# Editing a minibinder against a Bacteroidota plasmid stabilization system protein

The target was a plasmid stabilization system protein from Bacteroidota, possibly a single domain of it.

Target sequence: MKYNLDFIDEVNEDVANAYKFYESKRTGLGEEFLKHLETYFDRIQSEPFHFPEKRKPYREAFIKRFPYIIVYEIVEKSIIIYAIFNTWQDPDKNLAKNI

Starting binder: NNYYYSYYGGYPPEANRLLDERLASIEERRDEIYEAVKNGTFSAMKVMTKKMTIEELKQQIKEAKDAGDPVAELFFALALRSRQ

Backbone model:
């Protein structure tokens, strides 16, 4: 069974802001971020229970190479994406690790 | 040098605090979100793309690509996949 993948409005802003930030650092880096993000959306949709439920009912998928997580919940046949959240909210750094 | 990842399961202390605040905001409206998901009205992107045909979605993807807007391209592509 294929789960519906739904996004709250704040997620669009999250993605747009991350994209703009990375493009401001290096042309093409924002596109690399979007490619990784899309891969994780595909994984979540195909294996929704794979990622840890660190705070019920929310699951967190950590995006390798970028300090972001995808926060989501499984509700019936839907996956609700709540946030694309920057885990480096420390004032010093917002750059991807190892890039 | 990335003690924050290790200490909080991969997140700095301030990031965990801000995430808690973000989720608390979501918790306040979860009943509304659940109802909106059930009705397909829970986001502007969903409302807009739900009214589109597959061909209109394909056109929006092409237009986003031509305009150099890969964020829009991504979200229209995800909407198209949901029809298939």
């Amino acid at each position: 069974m294929k789960y519906n993948l739904d996004f709250i409005d704040e997620v669009n802003e999250d993605v747009a802001n991350a994209y703009k930030f990375y493009e401001s650092k290096r042309t093409g880096l924002g596109e690399e971020f979007l490619k990784h993000l899309e891969t994780y959306f595909d994984r979540i949709q195909s294996e929704p229970f794979h990622f840890p439920e660190k705070r019920k009912p929310y699951r967190e998928a950590f995006i390798k190479r970028f300090p972001y997580i995808i926060v989501y919940e499984i509700v019936e046949k839907s996956i609700i994406i709540y946030a694309i959240f920057n885990t480096w909210q420390d004032p010093d750094k917002n750059l991807a690790k190892n890039i | 040098n990335n003690y924050y990842y290790s200490y909080y399961g991969g997140y700095p202390p301030e990031a965990n605090r801000l995430l808690d605040e973000r989720l608390a905001s979501i918790e306040e409206r979860r009943d509304e979100i659940y109802e909106a998901v059930k009705n397909g009205t829970f986001s502007a992107m969903k409302v807009m793309t739900k009214k589109m045909t597959i061909e209109e979605l394909k056109q929006q993807i092409k237009e986003a690509k031509d305009a150099g807007d890969p964020v829009a391209e991504l979200f229209f592509a995800l909407a198209l996949r949901s029809r298939q």

All structures here were predicted, and every reported effect reflects a computed assessment of the interface, not a measurement.

## Binder helices 2 and 5

The first trial, Y34K with V71M, was disfavored by the calculation. In binder helix 2, Y34 had hydrogen-bonded to target E73 and packed against it, V75 and I80; lysine formed a salt bridge with E73 but lost I80. In helix 5, V71 had nestled among target V15, A16, Y19 and L34, whereas methionine reached only N12. The longer side chain may have fitted that hydrophobic surface poorly, though either edit could have been responsible. The starting design remained the current lead.

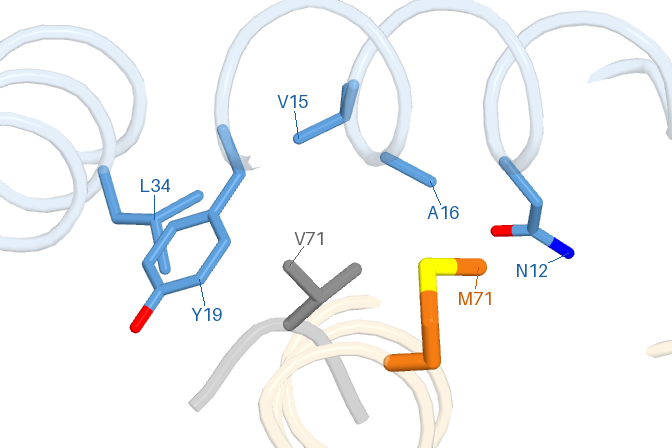
Binder edit V71M near target N12, V15, A16, Y19 and L34, with the old side chain in gray, the new one in orange and target residues in blue. Throughout, dashed lines are the polar contacts of just the one model drawn; only those that persist from model to model count as bonds in the text.

L18V and I26L, both in helix 2, left predicted binding about the same and were not kept. The shorter valine held on to target F85 but lost Q89, and leucine lay against target Y82 as isoleucine had. Both sites appeared to tolerate a modest change of hydrophobic shape.

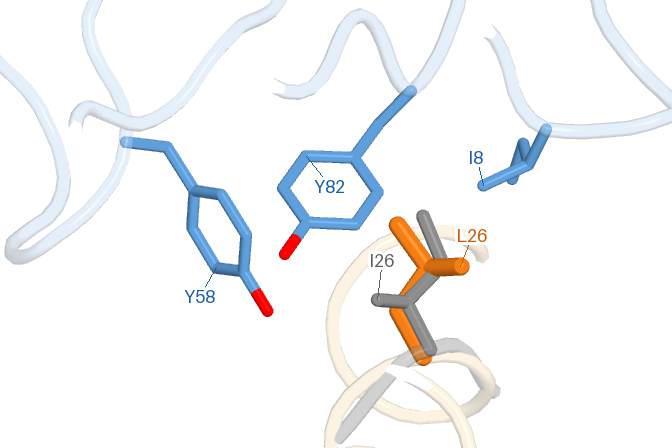
Binder edit I26L beside target I8, Y58 and Y82.

The calculation favored Y34I together with L74F, and this design became the current lead. Isoleucine gave up target E73 and I80, retaining only V75. In helix 5, L74 had touched just target E38, while phenylalanine spread across L34, L37, E38 and F41. An aromatic ring covering this largely hydrophobic patch was the likelier source of the gain, although neither edit was tested alone.

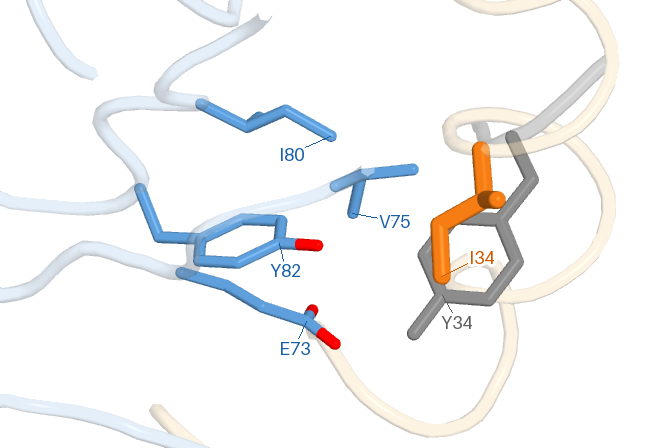
Binder edit Y34I with target E73, V75, I80 and Y82.

Pairing A15Q with E27F in helix 2 made little difference to the calculation. Where alanine had rested on target T87, glutamine also reached W88 and Q89 and hydrogen-bonded to the N86 backbone. Phenylalanine, however, lost the hydrogen bond from E27 to target Y58 and only grazed that ring. A gain and a loss may have canceled, and neither edit was retained.

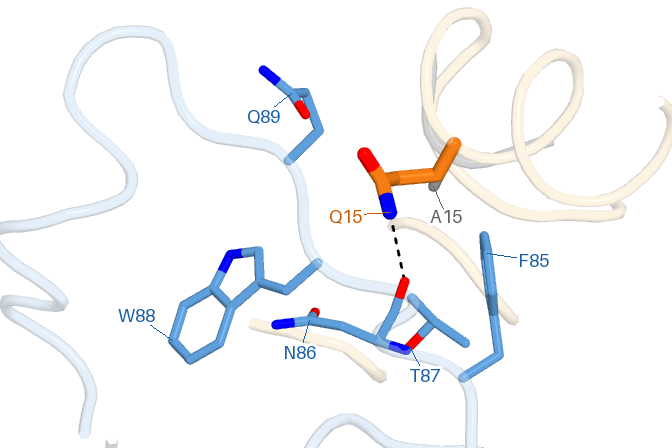
Binder edit A15Q alongside target F85, N86, T87, W88 and Q89.

L23M with F74Y was predicted to diminish binding, so the current lead stood. Methionine preserved the helix 2 packing on target R55 and Y58 and extended it to target V71. Tyrosine kept the neighbors of F74 and added hydrogen bonds to the backbone of target L34 and E38. The contacts did not explain the decline, though burying a hydroxyl can cost more in lost hydration than its hydrogen bonds repay.

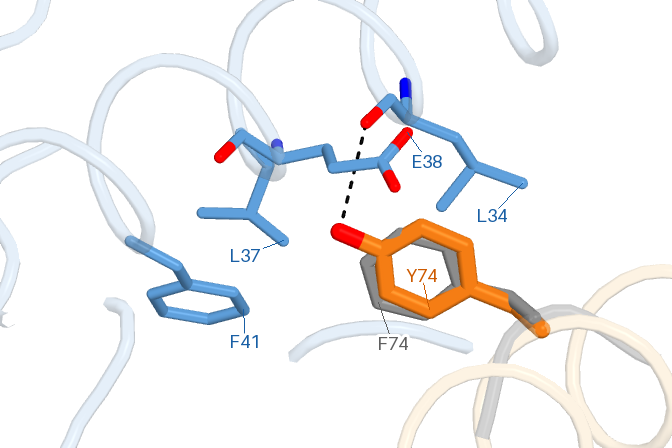
Binder edit F74Y against target L34, L37, E38 and F41.

## The rim and the target's N-terminal strand

Predicted binding hardly moved with S25A in helix 2 and R83K in helix 5. Neither position made a lasting contact with the target before or after, which probably explained the indifference. Both edits were dropped.

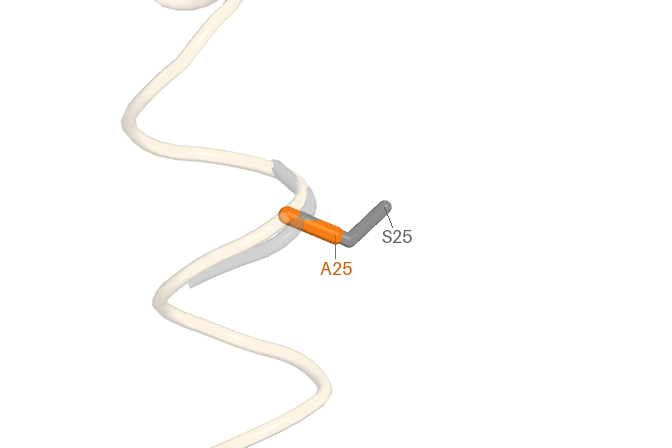
Binder edit S25A, with no target residue near enough to be drawn.

The next trial, Y8F plus F42Y, was neither favored nor disfavored, and the current lead was unchanged. In helix 1, Y8 had no steady partner, and phenylalanine merely brushed target K54. The loop residue F42 had lain on target D6, F7 and I8; tyrosine stayed there and added hydrogen bonds to D6 and the F7 backbone. These may have been worth little more than the bonds to water they replaced.

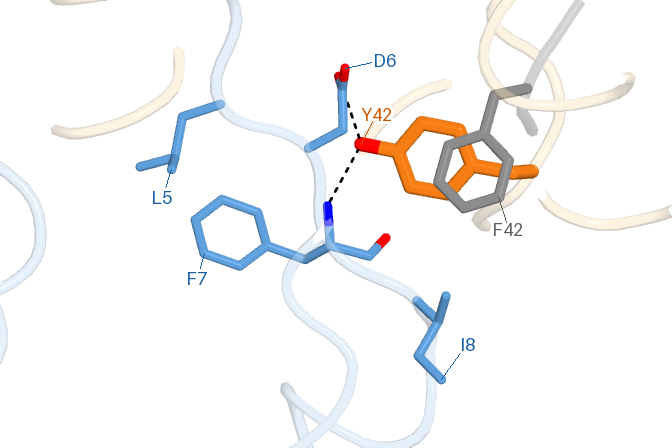
Binder edit F42Y next to target L5, D6, F7 and I8.

## The hydrophobic face and the surface around target R55

F74W and L78F, both enlargements in helix 5, were disfavored by the calculation and discarded. Tryptophan covered the same target residues as F74 and hydrogen-bonded to the L34 backbone. Phenylalanine at 78 reached target L5 and F7 as well as F41, which leucine had already touched. Extra contact thus brought no benefit, perhaps because the bulkier neighboring rings crowded the interface.

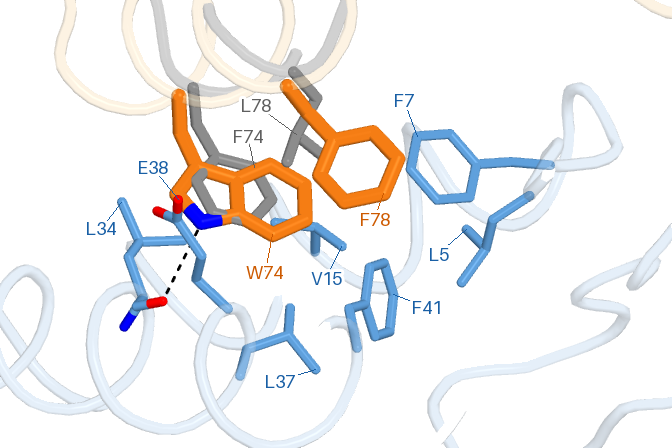
Binder edits F74W and L78F among target L5, F7, V15, L34, L37, E38 and F41.

Combining N16D and D20N had no clear effect on predicted binding. These helix 2 positions traded roles at target R55: position 16 went from a hydrogen bond to a salt bridge, and position 20 did the reverse. The arginine still had one acidic and one neutral partner, and either arrangement seemed to serve. The swap was not carried forward.

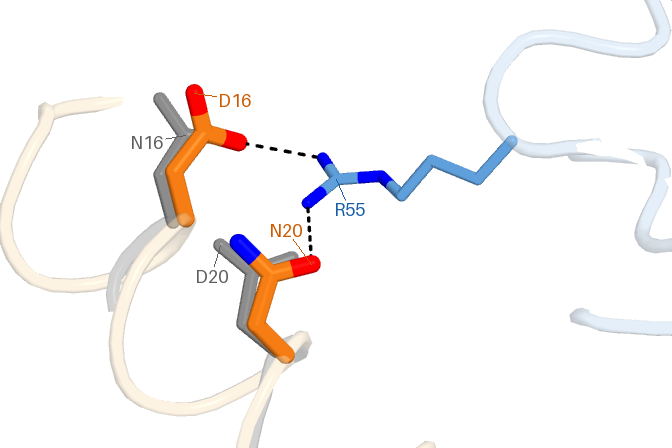
Binder edits N16D and D20N around target R55.

L23I with I26F also came out level with the current lead and was set aside. Isoleucine packed on target R55 and Y58 just as leucine had, while phenylalanine broadened the contact at 26 from target Y82 to include I8 and Y58. This stretch of helix 2 apparently had room for a ring without needing one.

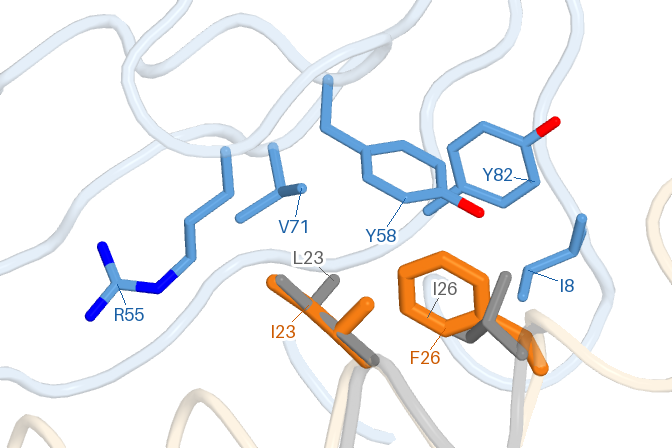
Binder edits I26F and L23I facing target I8, R55, Y58, V71 and Y82.

The pair L18T and F75V was predicted to diminish binding and was not adopted. In helix 5, F75 had sat against target F7, V11, N12 and V15, but valine scarcely reached N12. Threonine likewise lost most of the packing of L18 on target F85. The binder shifted, and its Y11 lost contact with target E60, I69 and T87. Since valine had been tolerated at 18, removing the ring at 75 was the stronger suspect, though the polarity of threonine could also have mattered.

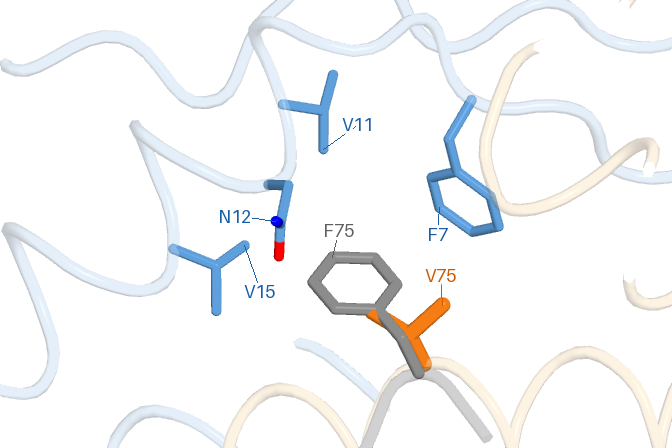
Binder edit F75V near target F7, V11, N12 and V15.

## Binder helix 1 and the flanks of helix 2

The calculation was indifferent to Y7E with R29K, which were not kept. Y7 in helix 1 had no stable contact, and glutamate only skimmed target F62 and K64. In helix 2, lysine preserved the salt bridge from R29 to target E10, suggesting that either positive side chain could fill that role.

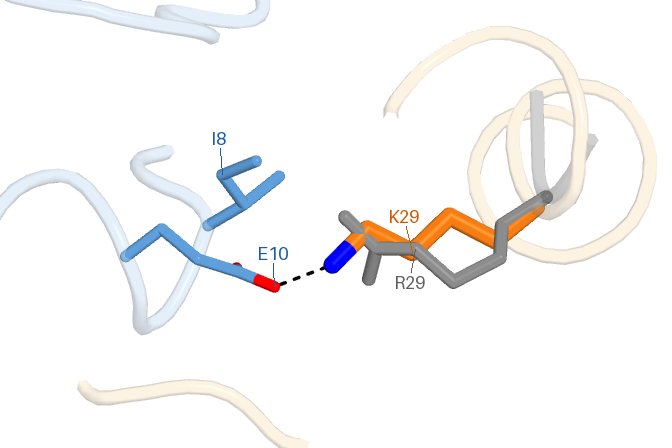
Binder edit R29K with target I8 and E10.

Y7K and L18I likewise left predicted binding essentially unchanged, and the current lead stayed. Lysine at 7 found no steady partner either, while isoleucine kept the packing of L18 on target F85 and added Q89. Leucine, valine and isoleucine had now all appeared workable at 18, consistent with a need for hydrophobic character more than exact shape.

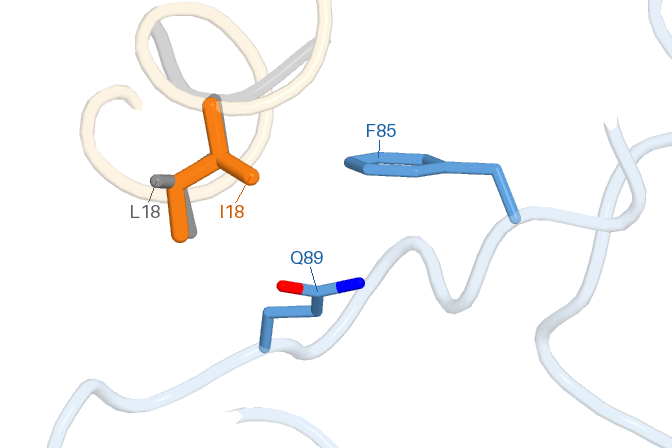
Binder edit L18I beside target F85 and Q89.

Introducing Y3W and K38R neither boosted nor diminished predicted binding, and both were left behind. In helix 1, tryptophan made only glancing contact with target W88, as tyrosine had. In helix 2, K38 had leaned on target V75 and E76, and arginine instead formed a salt bridge with E76. Such pairs often add little where water competes for the charges.

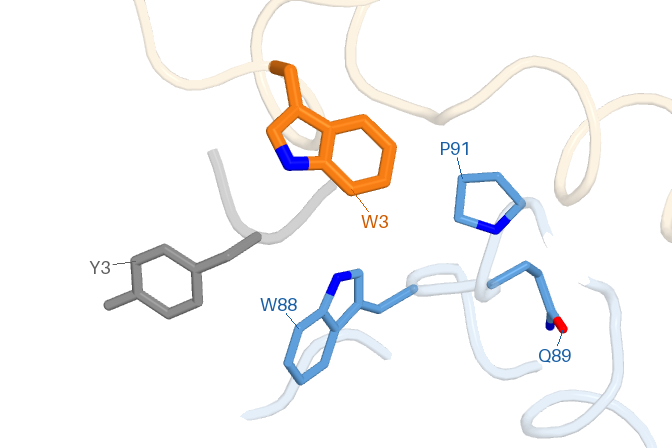
Binder edit Y3W near target W88, Q89 and P91, with the old binder laid onto the new pose.

For N16H with L23Y, the calculation showed no real preference, so the current lead held. Histidine lost the hydrogen bond from N16 to target R55. Tyrosine kept the packing of L23 on R55 and Y58, reached target V71 and hydrogen-bonded to target E60. Meanwhile binder Y11 lost its own bond to E60, so one tyrosine may simply have replaced the other.

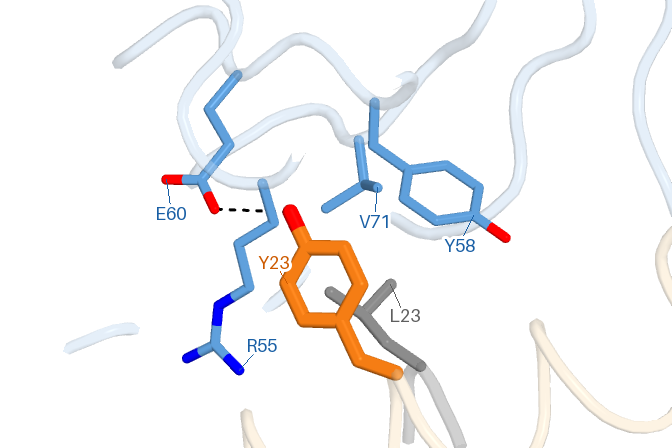
Binder edit L23Y among target R55, Y58, E60 and V71.

## The binder's loops and adjoining helices

G9D with F42G, both in loops, was predicted to boost binding, and the design became the current lead. Glycine at 9 had hardly met target K54, whereas aspartate packed against it, bringing an opposite charge nearby without a distinct salt bridge. Glycine at 42 surrendered most of the ring's packing on target D6, F7 and I8. However, neighboring binder S43 now hydrogen-bonded to the target F7 backbone and packed on I8, and binder V37 reached D6. Removing the ring may have let the loop settle against the target strand, but the edits' contributions could not be separated.

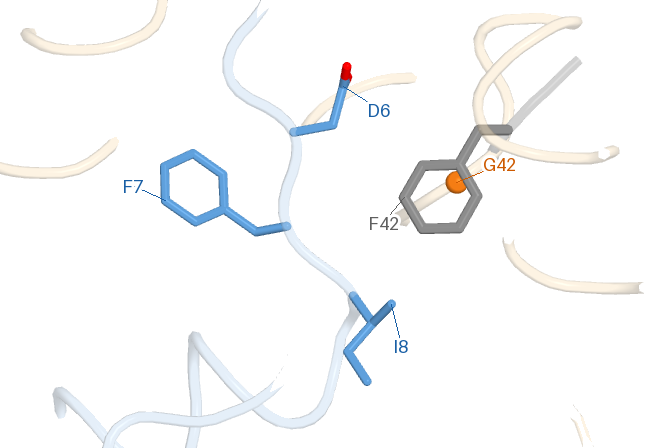
Binder edit F42G by target D6, F7 and I8.

V71S and L78P were strongly disfavored by the calculation and were not retained. Binder V71 had packed on target A16 and Y19, but the small, polar serine lay against N12 and V15 instead. Proline lost the hold of L78 on target F7 and F41, and the whole binder shifted. Lacking a backbone NH, proline may also have disrupted helix 5, compounding the loss of hydrophobic packing.

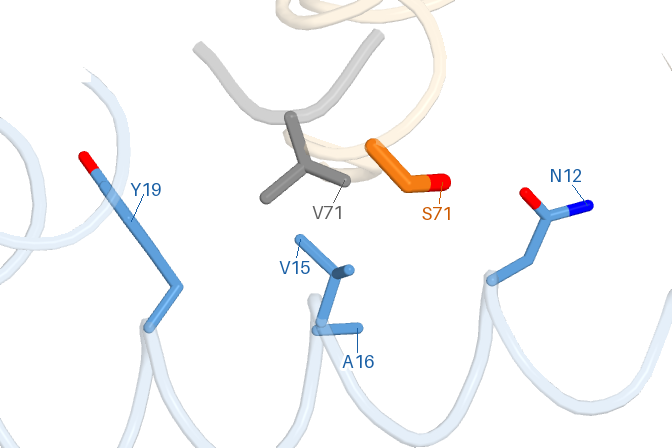
Binder edit V71S near target N12, V15, A16 and Y19.

With P12N and E27D, predicted binding stayed about level, and the edits were not kept. Asparagine rested on target Q89 as the loop proline had, and the shorter aspartate in helix 2 preserved the hydrogen bond to target Y58 while also packing against it. Both replacements seemed able to do the original jobs.

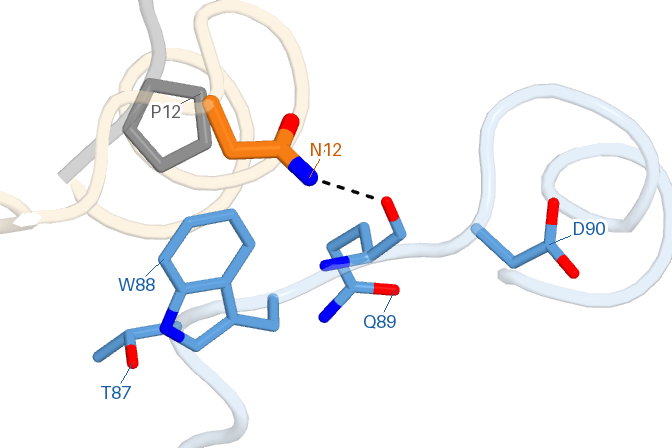
Binder edit P12N with target T87, W88, Q89 and D90.

## The whole interface

The best design overall carried G9D, Y34I, F42G and L74F. The calculation favored it by a large margin over the start and modelled its interface with confidence.

Final binder: NNYYYSYYDGYPPEANRLLDERLASIEERRDEIIEAVKNGTGSAMKVMTKKMTIEELKQQIKEAKDAGDPVAEFFFALALRSRQ

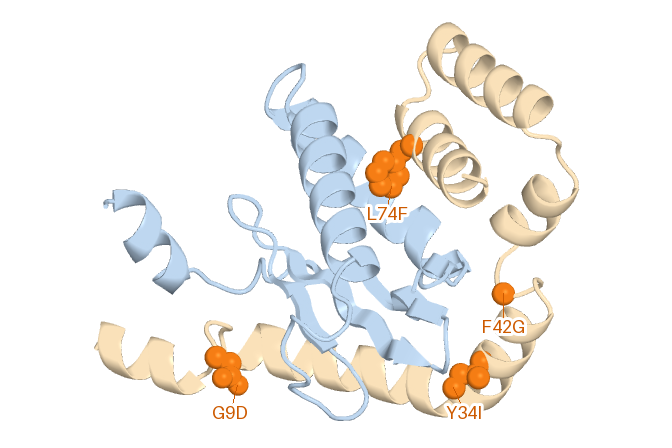
The final complex, with the target in pale blue, the binder in pale orange and side chains that differ from the start as orange spheres.

The predictions favored a closely fitted hydrophobic face on binder helix 5: valine at 71 against target A16 and Y19, phenylalanine at 74 over L34, L37, E38 and F41, phenylalanine at 75 against F7, V11, N12 and V15, and leucine at 78 on F7 and F41. Just beyond, binder R81 paired with target E38 and D42.

Along helix 2, the predictions accepted varied hydrophobic side chains at 18, 23 and 26, facing target F85, Y58 and Y82, and favored a design with isoleucine at 34 against target V75. Charge pairing persisted, with an acid at binder 16 or 20 for target R55, a base at 29 for E10, and binder R22 and R30 for D14 and E73. In the loops, the calculation preferred aspartate at 9 near target K54 together with glycine at 42, with binder S43 and A44 hydrogen-bonding to target F7 and D9.

The predictions argued chiefly against disturbing the helix 5 face. Every disfavored trial altered it, with methionine or serine at 71, tyrosine or tryptophan at 74, valine at 75, or phenylalanine or proline at 78, though always alongside another edit. Extra hydrogen bonds or bulk alone did not signal better predicted binding; hydrophobic side chains of the right size appeared to matter more.